Engineer: The target is myeloid/lymphoid or mixed-lineage leukemia protein 3 homolog: GSSGSSGANCAVCDSPGDLLDQFFCTTCGQHYHGMCLDIAVTPLKRAGWQCPECKVCQNCKQSGEDSKMLVCDTCDKGYHTFCLQPVMKSVPTNGWKCKNCRICISGPSSG

The starting antibody Fv, numbered sequentially along its heavy (H:) and light (L:) chains: VH: QVQLLESGAELARPGASVKLSCKASGYINRYDNAQWVRQRPGQGLEWIGAILPVLNIKRYSQKFKGKATLTADTSSSTASMQLSSLASEDSAVYYCARSHNNREYWGQGTSVTVSS VL: DIQMTQSPSSLSASLGGKVTITCKANQDVKKYVAWYQHKPGKGPRLLIYYASTLQSGISSRFSGSGSGRDYSFSISNLEPEDAATYYCLQKGYTADTFGGGTKLEIK

Co-folded model of the target and the binder:
Amino acid sequence: GSSGSSGANCAVCDSPGDLLDQFFCTTCGQHYHGMCLDIAVTPLKRAGWQCPECKVCQNCKQSGEDSKMLVCDTCDKGYHTFCLQPVMKSVPTNGWKCKNCRICISGPSSG
Amino acid sequence: QVQLLESGAELARPGASVKLSCKASGYINRYDNAQWVRQRPGQGLEWIGAILPVLNIKRYSQKFKGKATLTADTSSSTASMQLSSLASEDSAVYYCARSHNNREYWGQGTSVTVSS
Amino acid sequence: DIQMTQSPSSLSASLGGKVTITCKANQDVKKYVAWYQHKPGKGPRLLIYYASTLQSGISSRFSGSGSGRDYSFSISNLEPEDAATYYCLQKGYTADTFGGGTKLEIK
């Protein structure tokens, strides 16, 4: 192990690399470069991040039914389509934002 | 502690396909990558590609896209590489490796000979 | 699309001496460079990763340095078992690339 601030190796490329471009999965402890997952790294996405293997629906807290799991483009959190209000019958093809991340479109909210 | 059991030497004709395998015995991390490297006679090492089985993420050298196809079976701890449309320049020793956090286990190499 | 130019392609050195091998990338690779030893009949062996970090179990006679595009690898106090071919490897997000290799002979 390194004594510096190089961080642990990315699970995909096995390089320690740029700490500013890394995610840390809070469930399994693995590190991933954003570029290795094709996910832009932002502070919002890094907070409490879960890798694709560990990701659970934020509403029901269950994994599984992966074909019905939407991932928010802004925060990278997962939501089953059947856990949304209203229920979503199909998965969008051009990206998706969860309810919490849509607030910015209407300008500053009351919160 | 980890030993890699590689598939045996292959003799193939031009245009054929072969599938090389690399099975780990003993403990390996669930998030191990498997990677493949070759050495043609009188040449240096060439990196072919790697797969992270748990996420099915694959990386390929541009040279080997369309030539190599990587797969893995996590239940048997086996990684495989299929080489298609074999030509004489594909005659080489092929190495597999399993790695996680720079802990690497390498095979002894598998010879592939393509002859007319 | 990264290219690694490794030099020299071969060299010969005496026991107890020191050698240095270099690799130059065609773009900034941010220290994502590893160094490998390869002997006939065996798989490659990782010696150095992230430009300068010594792999566990590898002698401190091996060392690496560099940044940006320019990387160096050295072996001090040469021993007979150091006769091998050495490679740099650039580790990329989508693909890795070996340098051309350096064959080291010990007199």

Analyst: Every structure and binding effect here is inferred by computation, not observed.

Engineer: What does H:Y31→F/H:R59→L/L:Y93→E do?

Analyst: Predicted affinity falls. In the starting reference, H:Y31 in CDR-H1 rests against target C28 and Q30, H:R59 in CDR-H2 against C13, and L:Y93 in CDR-L3 against H33, M35 and C36. Glutamate may suit that partly nonpolar patch poorly, but the variant has no reliable pose.

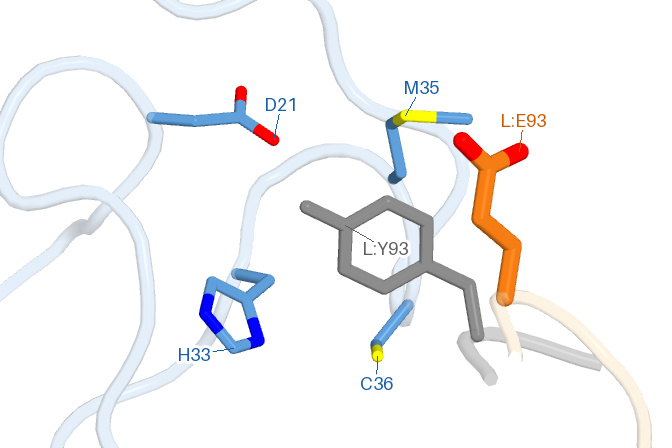
L:Y93→E overlaid on the reference pose near target D21, H33, M35 and C36, with the old side chain gray, the new orange and the target blue. Only one of the repeated predictions is pictured each time, with dashes for its possible hydrogen bonds; the text counts only contacts that most of the models share.

Engineer: And H:N102→S alone, in CDR-H3?

Analyst: The modelled interaction gets weaker. The asparagine hydrogen-bonds to target N9 and, through its backbone, to D14. Serine could do likewise, but its placement is uncertain, leaving the drop unexplained.

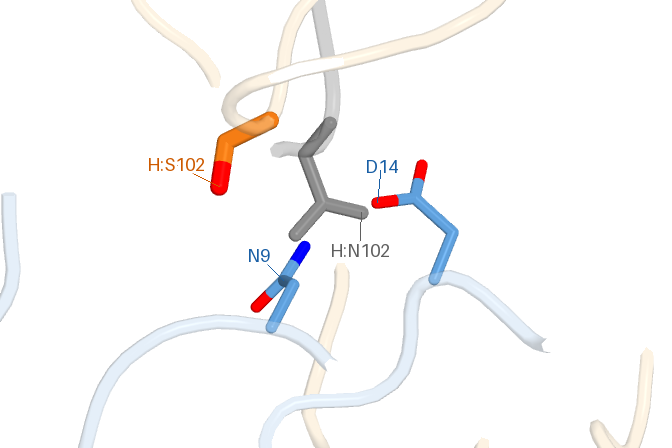
H:N102→S overlaid on the reference pose beside target N9 and D14.

Engineer: How about H:Y31→L/L:K30→N?

Analyst: It is predicted to bind more weakly, with no settled pose. L:K30 in CDR-L1 has no steady contact to lose, so I suspect the removal of the ring against target C28 and Q30.

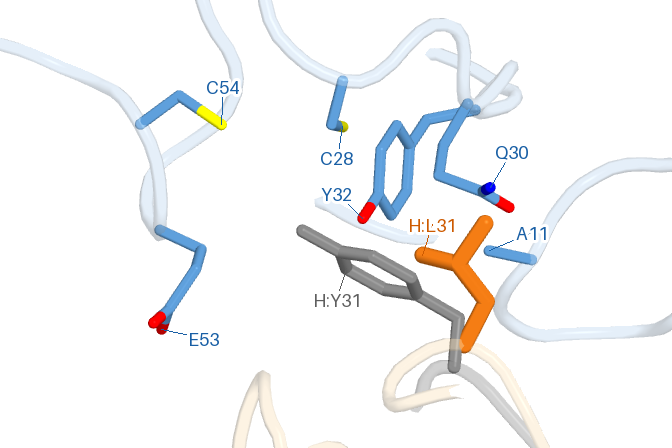
H:Y31→L overlaid on the reference pose near target C28 and Q30.

Engineer: What about H:R30→S/H:Y31→K/H:N33→K, all in CDR-H1?

Analyst: The modelled interface deteriorates, and the docking is uncertain. Serine cannot keep H:R30's salt bridge to target E53, the ring at H:31 goes, and lysine may be too long to replace H:N33's hydrogen bonds to the target backbone at A11 and V12.

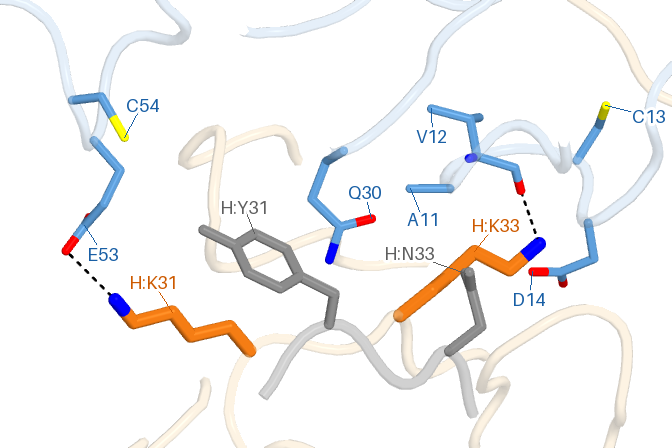
H:Y31→K/H:N33→K with target A11, V12, Q30 and E53.

Engineer: And H:Y31→H/L:Y32→F?

Analyst: Predicted affinity rises, making this the reference. Histidine keeps a ring against target C28 and Q30. In CDR-L1, phenylalanine retains the tyrosine's contact with target G17 but not S15. A smaller polar ring may suit H:31, though neither mutation is isolated.

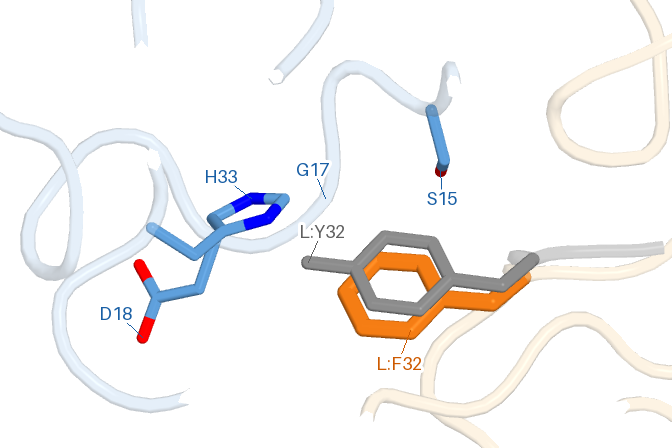
L:Y32→F with target S15, G17 and D18.

Engineer: What follows from H:L52→Y/H:N102→S/L:Y50→Q?

Analyst: The modelled interaction gets much weaker. Besides altering H:102, this replaces the CDR-H2 leucine on target A11 and V12 and the CDR-L2 tyrosine on P16. Without a dependable pose, I cannot apportion the loss.

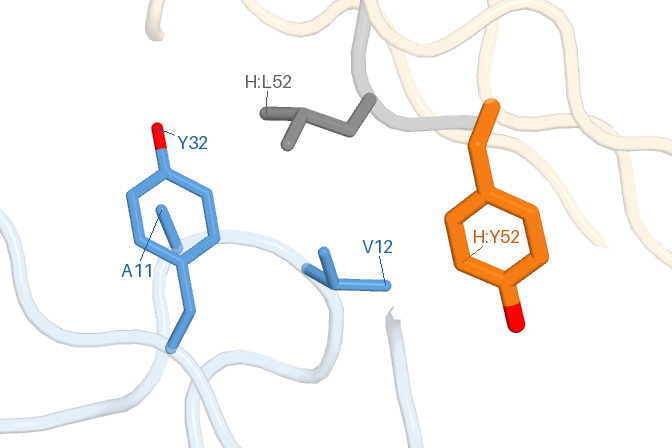
H:L52→Y with target A11, V12 and Y32.

Engineer: How does H:R59→T/L:Y93→F fare?

Analyst: Predicted affinity falls sharply, and no clear pose emerges. Threonine may not reach target C13 as arginine does. Phenylalanine keeps a ring for H33, M35 and C36, but lacks a hydroxyl for nearby D21. Either could matter.

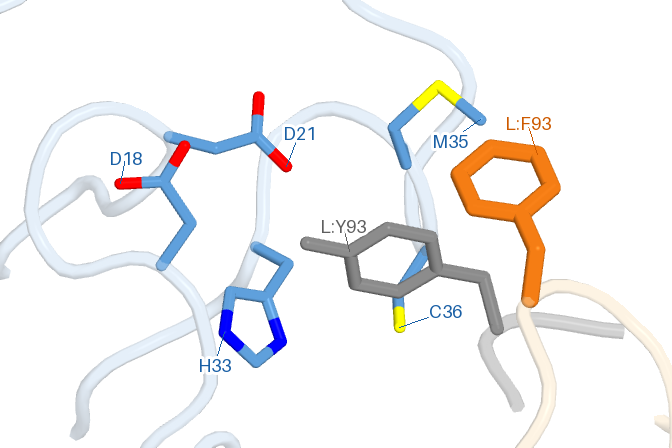
L:Y93→F overlaid on the reference pose near target D21, H33, M35 and C36.

Engineer: And H:N102→S/L:Y50→Q/L:Q55→L?

Analyst: The modelled interface improves, and these mutations carry forward. Serine preserves the bonds to target N9 and D14. Glutamine still meets P16, now touches G17 and hydrogen-bonds to its backbone, while L:Y49 settles against P16. L:55 makes no steady contact before or after. Since serine alone hurt the starting design, context seems to matter.

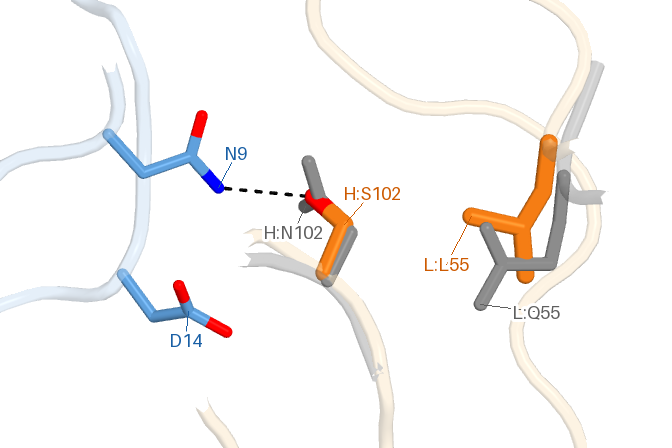
H:N102→S/L:Q55→L with target N9 and D14.

Engineer: What happens with H:L55→W/H:S99→K?

Analyst: This design is predicted to bind far more weakly. H:L55 in CDR-H2 nestles against target Y32, P52 and E53, and H:S99 in CDR-H3 hydrogen-bonds to D14. Both replacements are larger, so crowding is plausible, though the pose is unresolved.

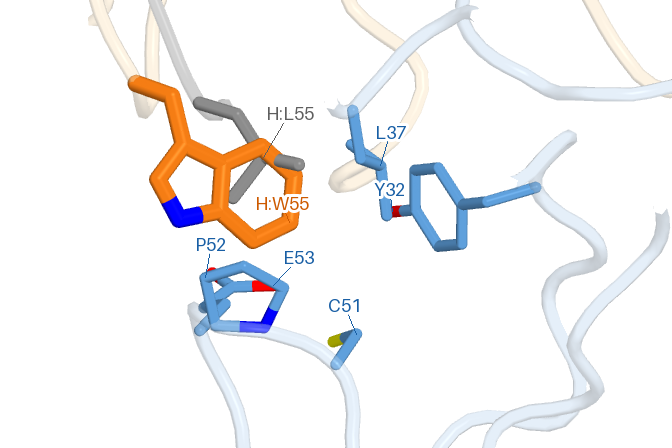
H:L55→W overlaid on the reference pose near target Y32, P52 and E53.

Engineer: And H:L52→Y by itself?

Analyst: Predicted affinity falls steeply. Leucine covers target A11 and V12, whereas the tyrosine variant finds no trustworthy pose. The larger ring seems hard to accommodate in this reference.

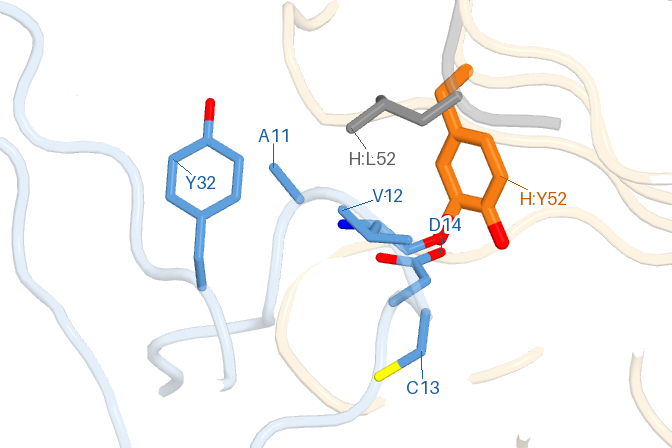
H:L52→Y with target A11, V12, D14 and Y32.

Engineer: What about H:V54→N/H:N101→H?

Analyst: The modelled interface deteriorates badly, leaving the pose in doubt. H:V54 in CDR-H2 leans on target E53. H:N101 in CDR-H3 touches G7, bonds to N9's backbone and uses its own backbone to bond to D14. Histidine may disturb that network, though the valine's loss could also contribute.

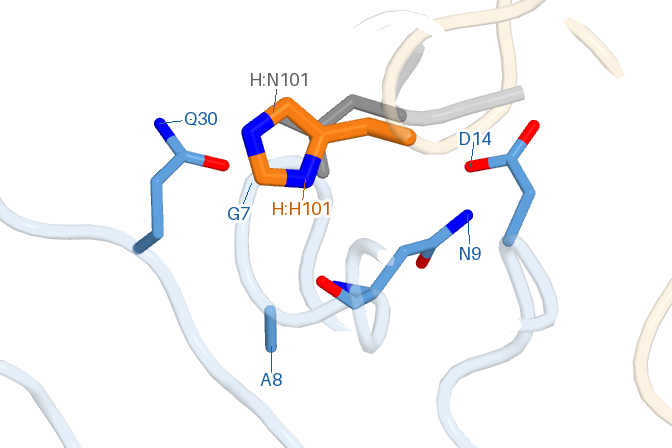
H:N101→H overlaid on the reference pose near target G7, N9 and D14.

Engineer: Suppose we revert with H:H31→Y/H:S102→N/L:F32→Y?

Analyst: The modelled interaction gets weaker. H:31 loses a hydrogen bond that histidine makes to target E53 in this reference, and H:102 loses its bond to N9. L:Y32 gains bonds to the G17 and D18 backbone, but H:N101's bond to N9, L:Q50's to G17 and L:Y49's contact with P16 disappear. Those losses apparently outweigh the gain.

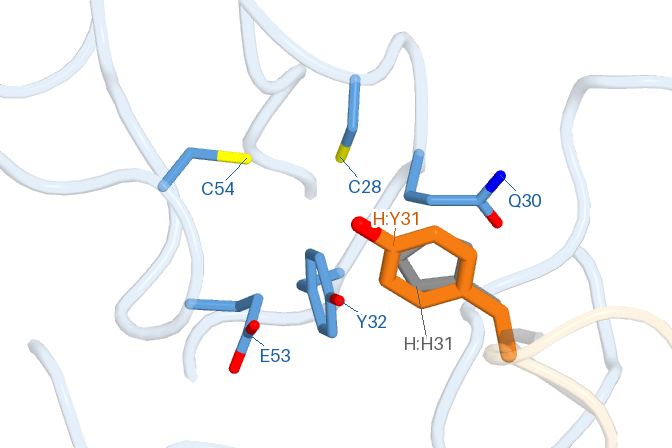
H:H31→Y with target C28, Q30 and E53.

Engineer: And the framework mutation L:Y49→R?

Analyst: Predicted affinity falls a long way, with no credible pose. The tyrosine lies against target P16. Aromatic rings pair well with proline, and a flexible, charged arginine probably substitutes poorly.

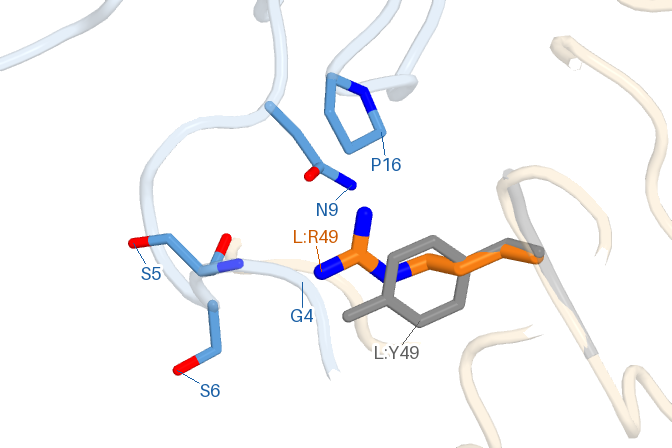
L:Y49→R overlaid on the reference pose near target N9 and P16.

Engineer: What does L:F32→D do?

Analyst: It is predicted to bind more tightly and becomes the reference. Packing against target G17 and D18 gives way to a hydrogen bond with S15. A short polar group seems to suit this loop, even though H:H100's bond to Q30 and H:N101's to N9 are lost.

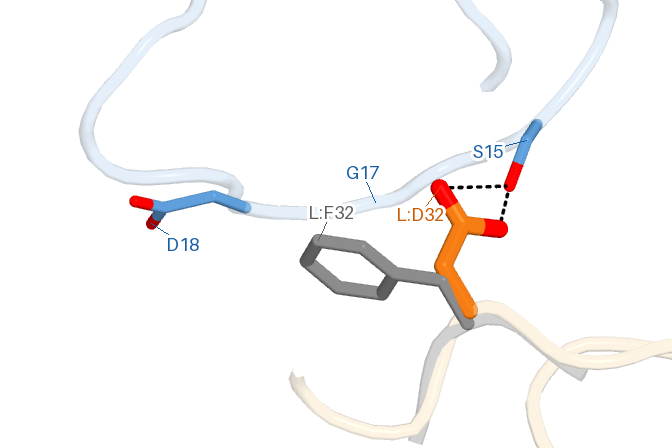
L:F32→D with target S15, G17 and D18.

Engineer: And H:L52→Y/H:E104→Q?

Analyst: The modelled interaction gets stronger, so both are kept. Tyrosine still covers target A11 and V12, and adds packing and a hydrogen bond with target Y32. In CDR-H3, glutamine makes no steady contact but removes a negative charge near D14. H:N101 regains its bond to N9, while H:R59 leaves V12. Given tyrosine's earlier losses, it may depend on that charge relief, on L:D32, or on both.

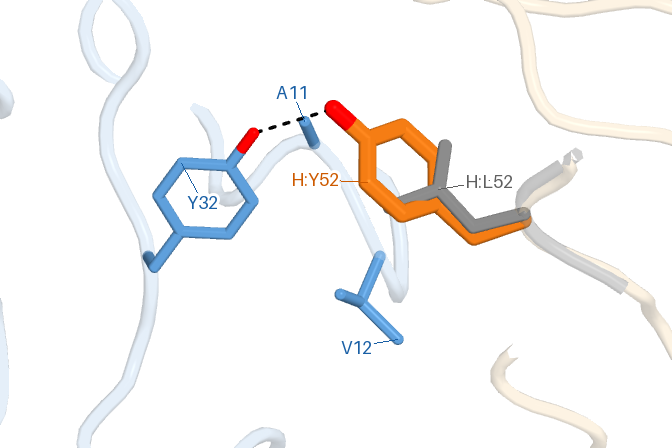
H:L52→Y with target A11, V12 and Y32.

Engineer: What about H:L55→V/H:S102→A/L:Q50→D?

Analyst: Predicted affinity falls heavily, and the pose is unclear. Valine shortens the reach toward target Y32, P52 and E53, alanine lacks a hydroxyl for N9, and aspartate puts charge beside P16. Any of these could contribute.

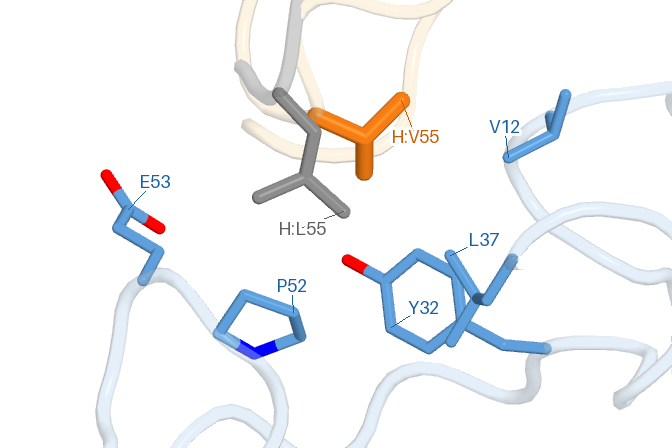
H:L55→V overlaid on the reference pose near target Y32, P52 and E53.

Engineer: Which design comes out best overall?

Analyst: The one carrying H:Y31→H/H:L52→Y/H:N102→S/H:E104→Q/L:Y32→D/L:Y50→Q/L:Q55→L. It has a confidently modelled interface and is predicted to bind far more tightly than the start: VH: QVQLLESGAELARPGASVKLSCKASGYINRHDNAQWVRQRPGQGLEWIGAIYPVLNIKRYSQKFKGKATLTADTSSSTASMQLSSLASEDSAVYYCARSHNSRQYWGQGTSVTVSS VL: DIQMTQSPSSLSASLGGKVTITCKANQDVKKDVAWYQHKPGKGPRLLIYQASTLLSGISSRFSGSGSGRDYSFSISNLEPEDAATYYCLQKGYTADTFGGGTKLEIK

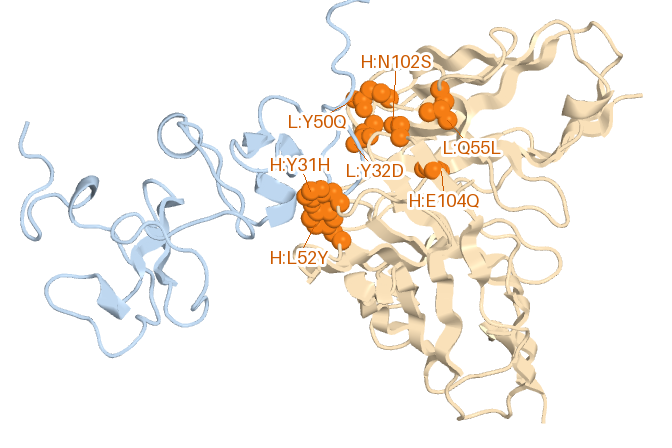
The final complex, target pale blue and binder pale orange, with side chains that differ from the start as orange spheres.

Engineer: So what does this target want from a binder?

Analyst: The predictions favor small polar residues along the target's N9 to S15 loop: H:S99, H:N101 and H:S102 around N9 and D14, H:N33 at V12's backbone, and L:D32 at S15. They favor rings at L:49 against P16, at L:93 against H33, M35 and C36 with a hydroxyl for D21, and a histidine at H:31 against Q30. The best design also keeps H:R30's salt bridge to E53, medium-sized nonpolar H:V54 and H:L55 beside it, H:R59 on C13 and neutral L:Q50 on P16.

Tyrosine at H:52 is favored only in a design that also has H:Q104 and L:D32. The predictions disfavor arginine at L:49 and, less certainly because other mutations accompany them, resizing H:L55, enlarging H:S99 or H:N101, replacing H:R59 or L:Y93, and leaving an acidic residue at H:104 near D14.